Side-chain preferences of a nanobody against a KTSC domain-containing protein

This site on a KTSC domain-containing protein posed a problem of mixed chemistry. Aromatic and aliphatic side chains lay close to charges of both signs and a polar loop, so a binder had to cover nonpolar surface while accommodating groups that are costly to strip of water.

Target sequence: MKRYRNLDGNSGVTAYECGDGFIRIRFINGDTYEYTDEATGPEHVANLRQLARAGRGLATYVSRFVHDDYARKF

Starting nanobody (VHH) sequence: EVQLVESGGGVVQPGGSLRLSCAASGFTLSSTFNYWYRQAAGIERELIASILTPNIIDYVDSVKGRFTISRDNSENTMYLQMNSLRAEDTGLYYCTAEKYGSSSPGDPGVEYWGQGTLVTVSS

Modelled complex:
Amino acid sequence: MKRYRNLDGNSGVTAYECGDGFIRIRFINGDTYEYTDEATGPEHVANLRQLARAGRGLATYVSRFVHDDYARKF
Amino acid sequence: EVQLVESGGGVVQPGGSLRLSCAASGFTLSSTFNYWYRQAAGIERELIASILTPNIIDYVDSVKGRFTISRDNSENTMYLQMNSLRAEDTGLYYCTAEKYGSSSPGDPGVEYWGQGTLVTVSS
């Protein structure tokens, strides 16, 4: 996984992994969530990947627009 | 103290233009997601434009091509440029900022609202 840059300094996202049609996001509580084109929607996955690479807004997007629409929780 | 203050509303003829401003204080606007809503008399508030990043911007269909949302981070201010105004655009326009908690998905968040600025489009 890649380290989330956390440019705003207040995110509980620690790491992410981007792949074809998916993103995995690790939170400070130790849980990892996988979001996929099928389970989450391709537009949301694309936006999540953009925000992860940008280093800000990722957790807010998940809570605001994606909610519980992950494919898997680790 | 956290505030959002809208300005730039007024009376304009159909086909005219207005630029609304939303000045933020007490927090950094670009560390939040930002929205414009409008409310016509007797109708529920309608989300009309959003800016999550400079590259993730959305509009409701009725304003696409006529309205443009933007942010100026150096002034901590968001704008809504409204062109080709129609009578149906009349209403109170609110700006908002939101940020959700981030320890896990679904953490509760905070949403700040301005007081609204009135736009009247009359023939």

All structures and binding effects here were computed, and none is an experimental finding. Numbering is sequential along each chain, without an antibody scheme. The parent is the best design at the time of each variant.

1. E98R reversed a charge in the binder's CDR3, where Glu98 lay against target Arg64 and formed a salt bridge with it. The variant was predicted to bind worse and was dropped. It had no reliable pose, but replacing an ion pair with two neighbouring cations was the likely cost.

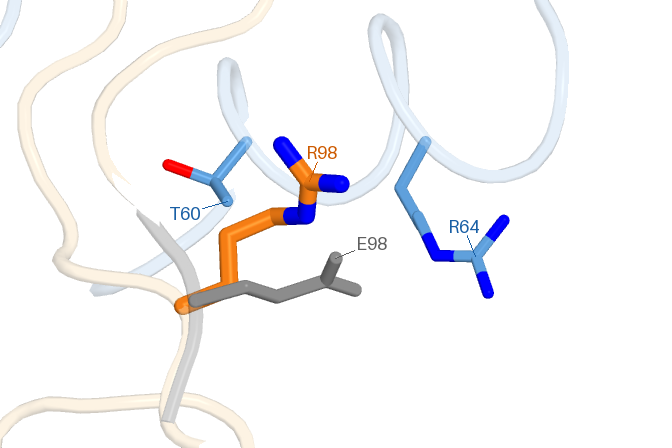
E98R near target Thr60 and Arg64, with the old side chain gray, the new one orange and target residues blue. Here and below, any dashes link polar atoms that lie close in one sampled model; a bond that most other predictions lack is treated as absent in the text.

2. Y35W/P105Y enlarged CDR1 Tyr35, which rested on target Phe65, and CDR3 Pro105, which sat against target Phe27, Tyr33 and Val62. When the pair entered the parent, predicted binding weakened. The complex could not be modelled with confidence, and either larger ring might have crowded its site.

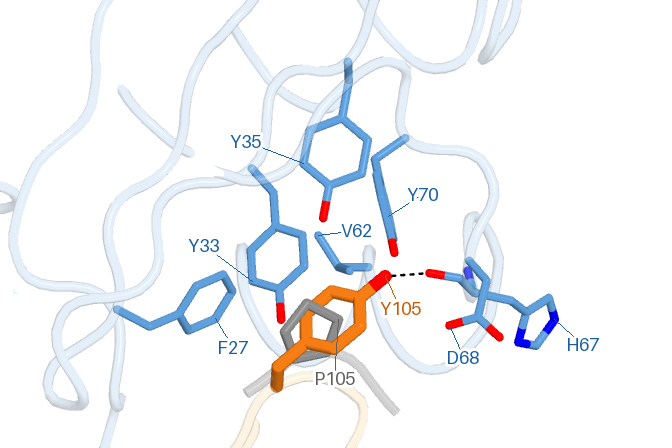
P105Y with target Phe27, Tyr33, Tyr35, Val62, His67, Asp68 and Tyr70.

3. T53Y/K99L changed two peripheral residues: CDR2 Thr53 grazed target Gln50 and Leu51, and CDR3 Lys99 grazed target Asn10 and Thr60. The computed effect was reduced affinity. No dependable pose emerged, and such light original contacts did not explain the loss.

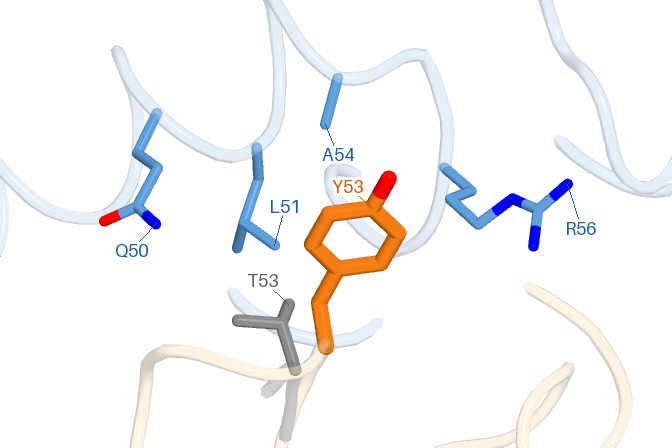
T53Y beside target Gln50, Leu51, Ala54 and Arg56.

4. S103L placed a larger, nonpolar side chain in CDR3, where serine had only just reached target Phe27, Ile28 and Asn29. This was predicted to be a better binder and became the parent. Leu103 lightly touched target Asn10, Ser11, Gly12, Phe27 and Ile28. A backbone hydrogen bond to target Ser63 passed from binder Gly106 to Pro105, which lost its contact with target Val62. The gain may have reflected a resettling of the loop, since leucine itself made so little contact.

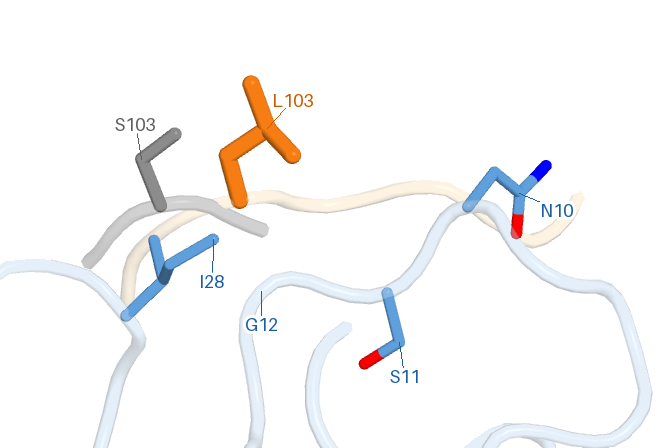
S103L beside target Asn10, Ser11, Gly12 and Ile28.

5. Y35D/E98A removed the ring of binder Tyr35, now against target Arg64 and Phe65, and the carboxylate of binder Glu98, which contacted target Thr60 and paired with Arg64. The prediction classed it as strongly affinity-reducing. There was no trustworthy pose, and lost aromatic packing, the lost salt bridge or both could have been responsible.

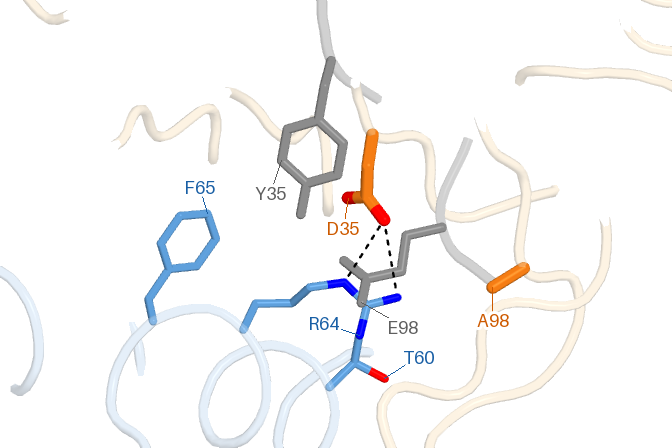
Y35D/E98A with target Thr60, Arg64 and Phe65.

6. S102A/G106R altered CDR3 twice. Ser102 touched target Ala59 and shared a backbone hydrogen bond with target Gly12, while Gly106 skimmed target Ser63. The variant was predicted to bind better and was kept as the parent. Ala102 preserved both contacts, suggesting that the hydroxyl was dispensable, and Arg106 formed a salt bridge with target Asp68. Binder Tyr100 left target Asp8, and binder Ser104 and Pro105 lost backbone hydrogen bonds to target Ser63. The ion pair may have outweighed those losses, although neither substitution was tested alone.

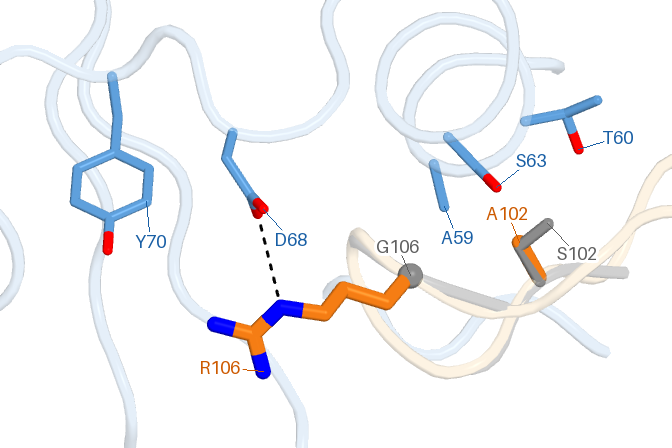
S102A/G106R with target Ala59, Thr60, Ser63, Asp68 and Tyr70.

7. Y35R put a cation in place of the CDR1 tyrosine, which lay against target Arg64 and Phe65 and, in this parent, hydrogen-bonded to Arg64. With this substitution, modelled binding was greatly weakened. No convincing pose was found. Arginine probably replaced the ring's packing poorly, and it would also have brought like charge toward Arg64.

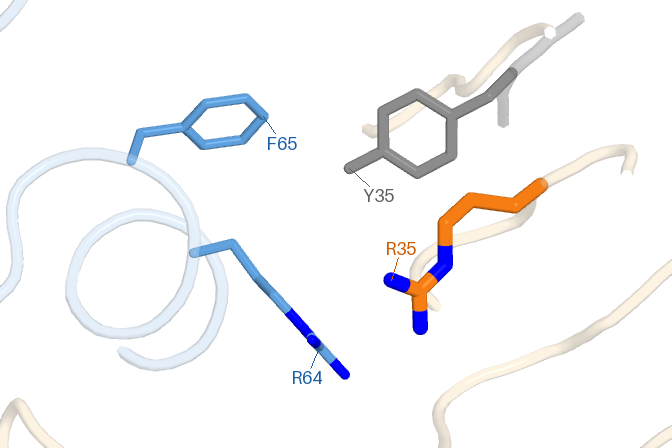
Y35R beside target Arg64 and Phe65.

8. F33L/S104M changed CDR1 Phe33, nestled among target Leu51, Gly57, Thr60, Tyr61 and Phe65, together with CDR3 Ser104, which brushed target Phe27 and Ser63. The computed effect was a large loss of affinity. The binder could not be placed reliably. Removal of the well-surrounded ring seemed the likelier cause, but methionine could have contributed.

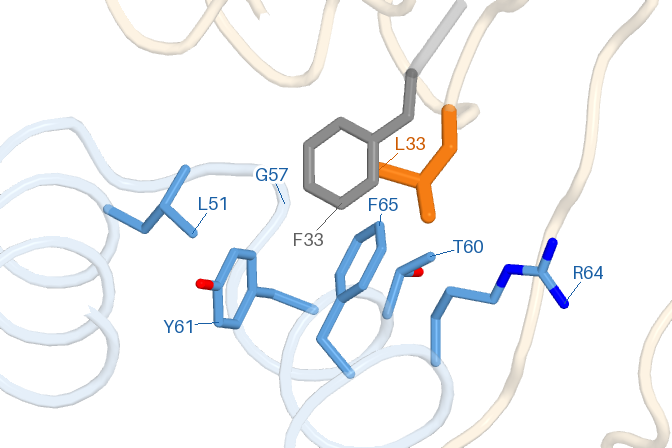
F33L among target Leu51, Gly57, Thr60, Tyr61, Arg64 and Phe65.

9. T53G/L103Y removed the side chain of binder Thr53, by now hydrogen-bonded to target Gln50, and enlarged binder Leu103, which lay loosely along target Asn10 to Gly12, Phe27 and Ile28. This was expected to be a far poorer binder than the parent. Its pose was uncertain, leaving a lost hydrogen bond, a looser CDR2 and an oversized ring at 103 as possible explanations.

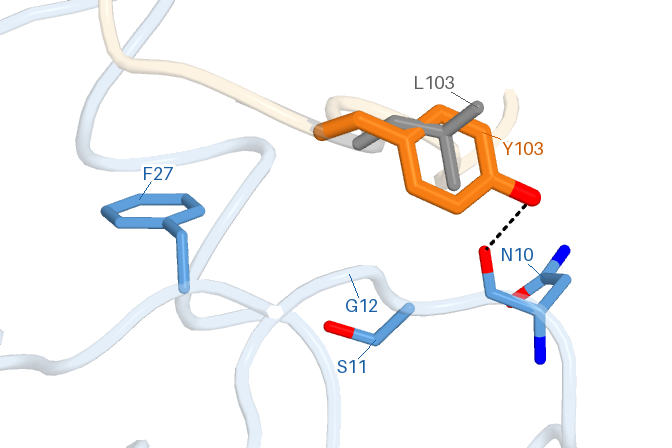
L103Y near target Asn10, Ser11, Gly12 and Phe27.

10. F33V changed only the CDR1 ring that contacted target Leu51, Gly57, Thr60, Tyr61 and Phe65. The model classed it as sharply affinity-reducing. Although no credible pose resulted, a short, branched valine presumably could not span this patch. The earlier leucine variant was consistent with the same need for a broad aromatic face.

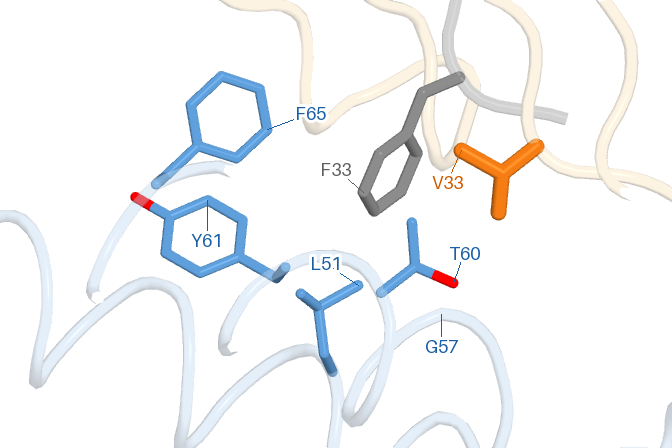
F33V among target Leu51, Gly57, Thr60, Tyr61 and Phe65.

11. Y35D, this time alone, replaced the binder tyrosine that covered target Phe65 and both touched and hydrogen-bonded to target Arg64. The variant was predicted to bind far worse and was discarded. Its geometry remained unresolved, but aspartate was sufficient for a large loss with Glu98 intact. Since both charges had fared badly here, the position probably depended on ring packing.

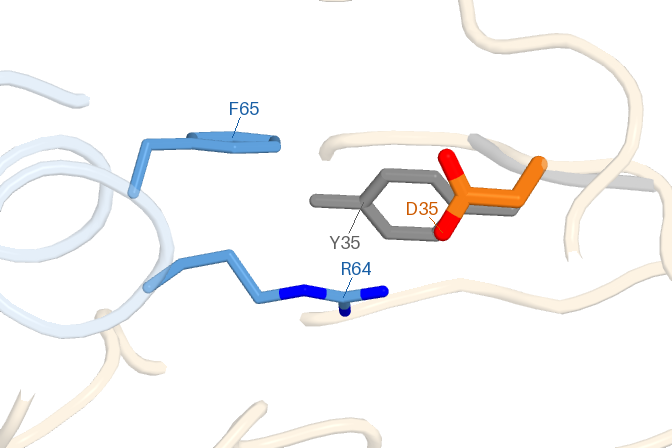
Y35D laid onto the earlier design's pose, beside target Arg64 and Phe65.

12. S104D added a negative charge to CDR3, where serine made only glancing contact with target Phe27 and Ser63. When it was introduced, predicted binding was essentially unchanged, and the parent was retained. Aspartate made the same marginal contacts, probably leaving its charge in solvent.

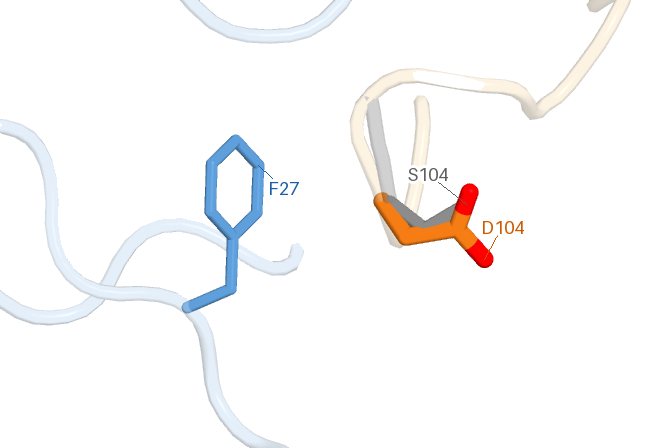
S104D near target Phe27.

13. D58K/K99D reversed two charges. CDR2 Asp58 sat close to the like charge of target Glu43, and CDR3 Lys99 scarcely reached target Asn10 and Thr60. The computed effect was a large gain in affinity, and the variant became the parent. Lys58 formed a salt bridge with Glu43, hydrogen-bonded to target Tyr61 and lay across that ring and target Phe65. Binder Asp99 and Ala102 gained backbone hydrogen bonds to Thr60, Ala102 also packed against it, and binder Tyr100 returned to target Asp8. In exchange, binder Phe33 and Glu98 lost packing with target Leu51 and Arg64 respectively, and binder Thr53 lost its bond to target Gln50. Turning repulsion into attraction at 58 was the most plausible reason, though the two substitutions were never separated.

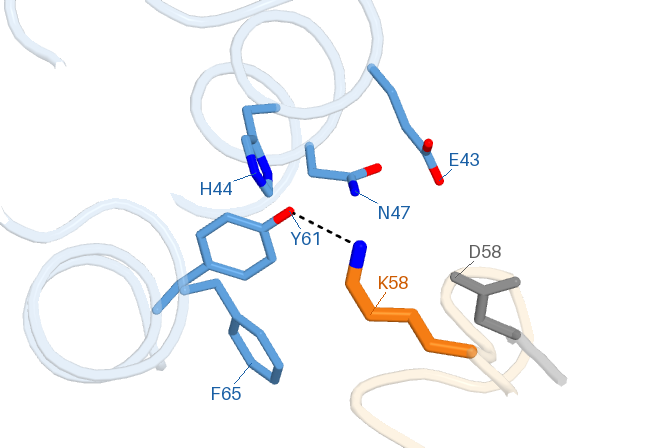
D58K with target Glu43, His44, Asn47, Tyr61 and Phe65.

14. L52K/L103F replaced CDR2 Leu52, seated on target Tyr61 and Phe65, and CDR3 Leu103, at the edge of target Asn10, Gly12, Phe27 and Ile28. This was predicted to be a much poorer binder. With no firm pose, the cause stayed open: lysine may have buried a charge against the rings, or phenylalanine may have been too bulky at 103.

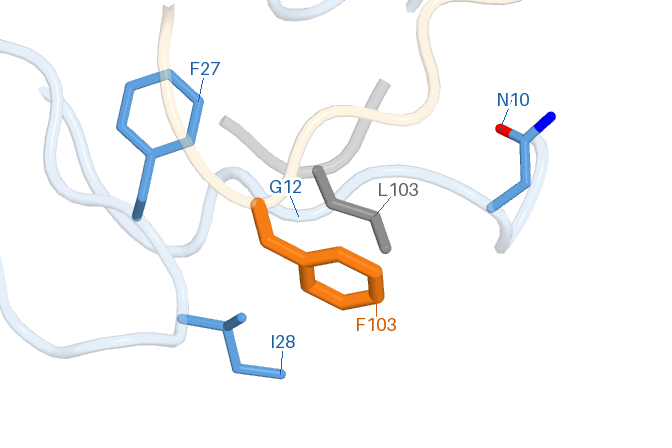
L103F near target Asn10, Gly12, Phe27 and Ile28.

15. L103V/P105S shortened the same lightly engaged leucine and replaced binder Pro105, which lay against target Phe27, Tyr33 and Val62. The prediction classed it as strongly affinity-reducing. Val103 kept the light contacts, while Ser105 held target Phe27 and Tyr33 but lost Val62. Binder Ala102 lost its backbone bond to target Thr60, although binder Phe33 regained target Leu51. These shifts seemed modest for so large a loss. Proline's restraint of the loop may have mattered, but a cost from valine could not be excluded.

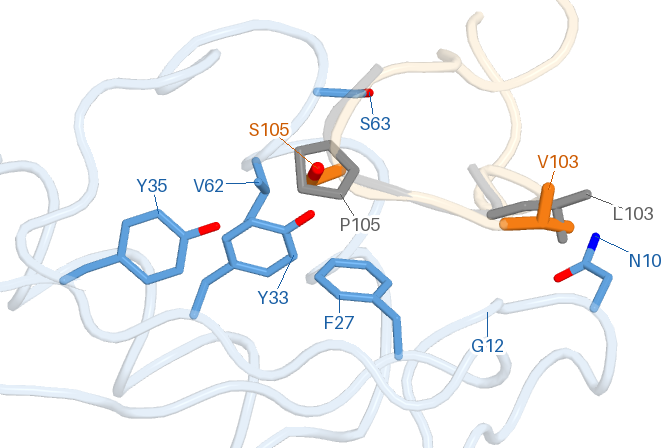
L103V/P105S with target Asn10, Gly12, Phe27, Tyr33, Tyr35, Val62 and Ser63.

16. E98D took one methylene from the CDR3 acid that touched target Thr60 and paired with target Arg64. The variant was predicted to bind worse and was set aside. Asp98 kept both interactions and added packing against Arg64, and binder Phe33 regained target Leu51. However, binder Lys58 lost its packing on target Tyr61 and Phe65, and binder Ala102 lost its backbone bond to Thr60. Maintaining the salt bridge with a shorter side chain may have pulled other contacts out of register.

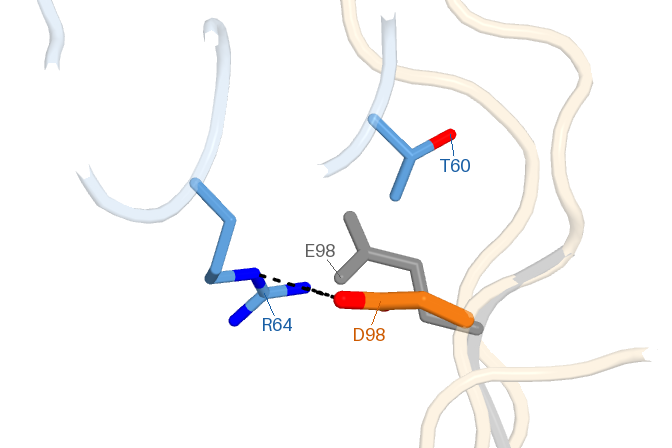
E98D beside target Thr60 and Arg64.

The best design was variant 13, which carried D58K/K99D/S102A/S103L/G106R. It had a confidently modelled interface and was predicted to bind far better than the start.

Final sequence: EVQLVESGGGVVQPGGSLRLSCAASGFTLSSTFNYWYRQAAGIERELIASILTPNIIKYVDSVKGRFTISRDNSENTMYLQMNSLRAEDTGLYYCTAEDYGALSPRDPGVEYWGQGTLVTVSS

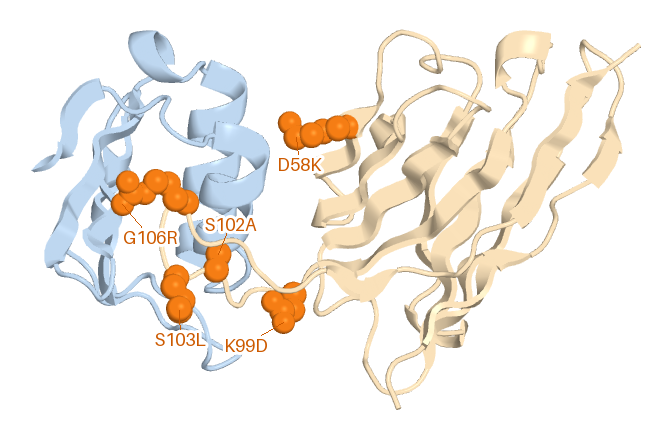
The whole final complex, with the target pale blue, the binder pale orange and side chains that differ from the start as orange spheres.

Overall, the predictions favored nonpolar cover for the target's helical face around Tyr61 and Phe65, supplied by binder Phe33, Tyr35 and Leu52. The evidence was firmest for the two rings, each tested by single substitutions. Around this core they favored complementary charges with enough reach: glutamate at binder position 98 for target Arg64 and, probably, lysine at 58 for target Glu43. Binder Arg106 was less certain, since its salt bridge to target Asp68 was not among the final contacts.

In CDR3, the favored combination was a small residue at 102 with its backbone bonded to target Gly12 and Thr60, leucine at 103, and proline at 105 against target Phe27, Tyr33 and Val62. Position 104 accepted either serine or aspartate. The predictions argued against shrinking binder Phe33, putting either charge at 35, and reversing or shortening the acid at 98. On the weaker evidence of paired substitutions, they also disfavored lysine at 52, an acid at 58, aromatic rings at 103 and replacement of Pro105.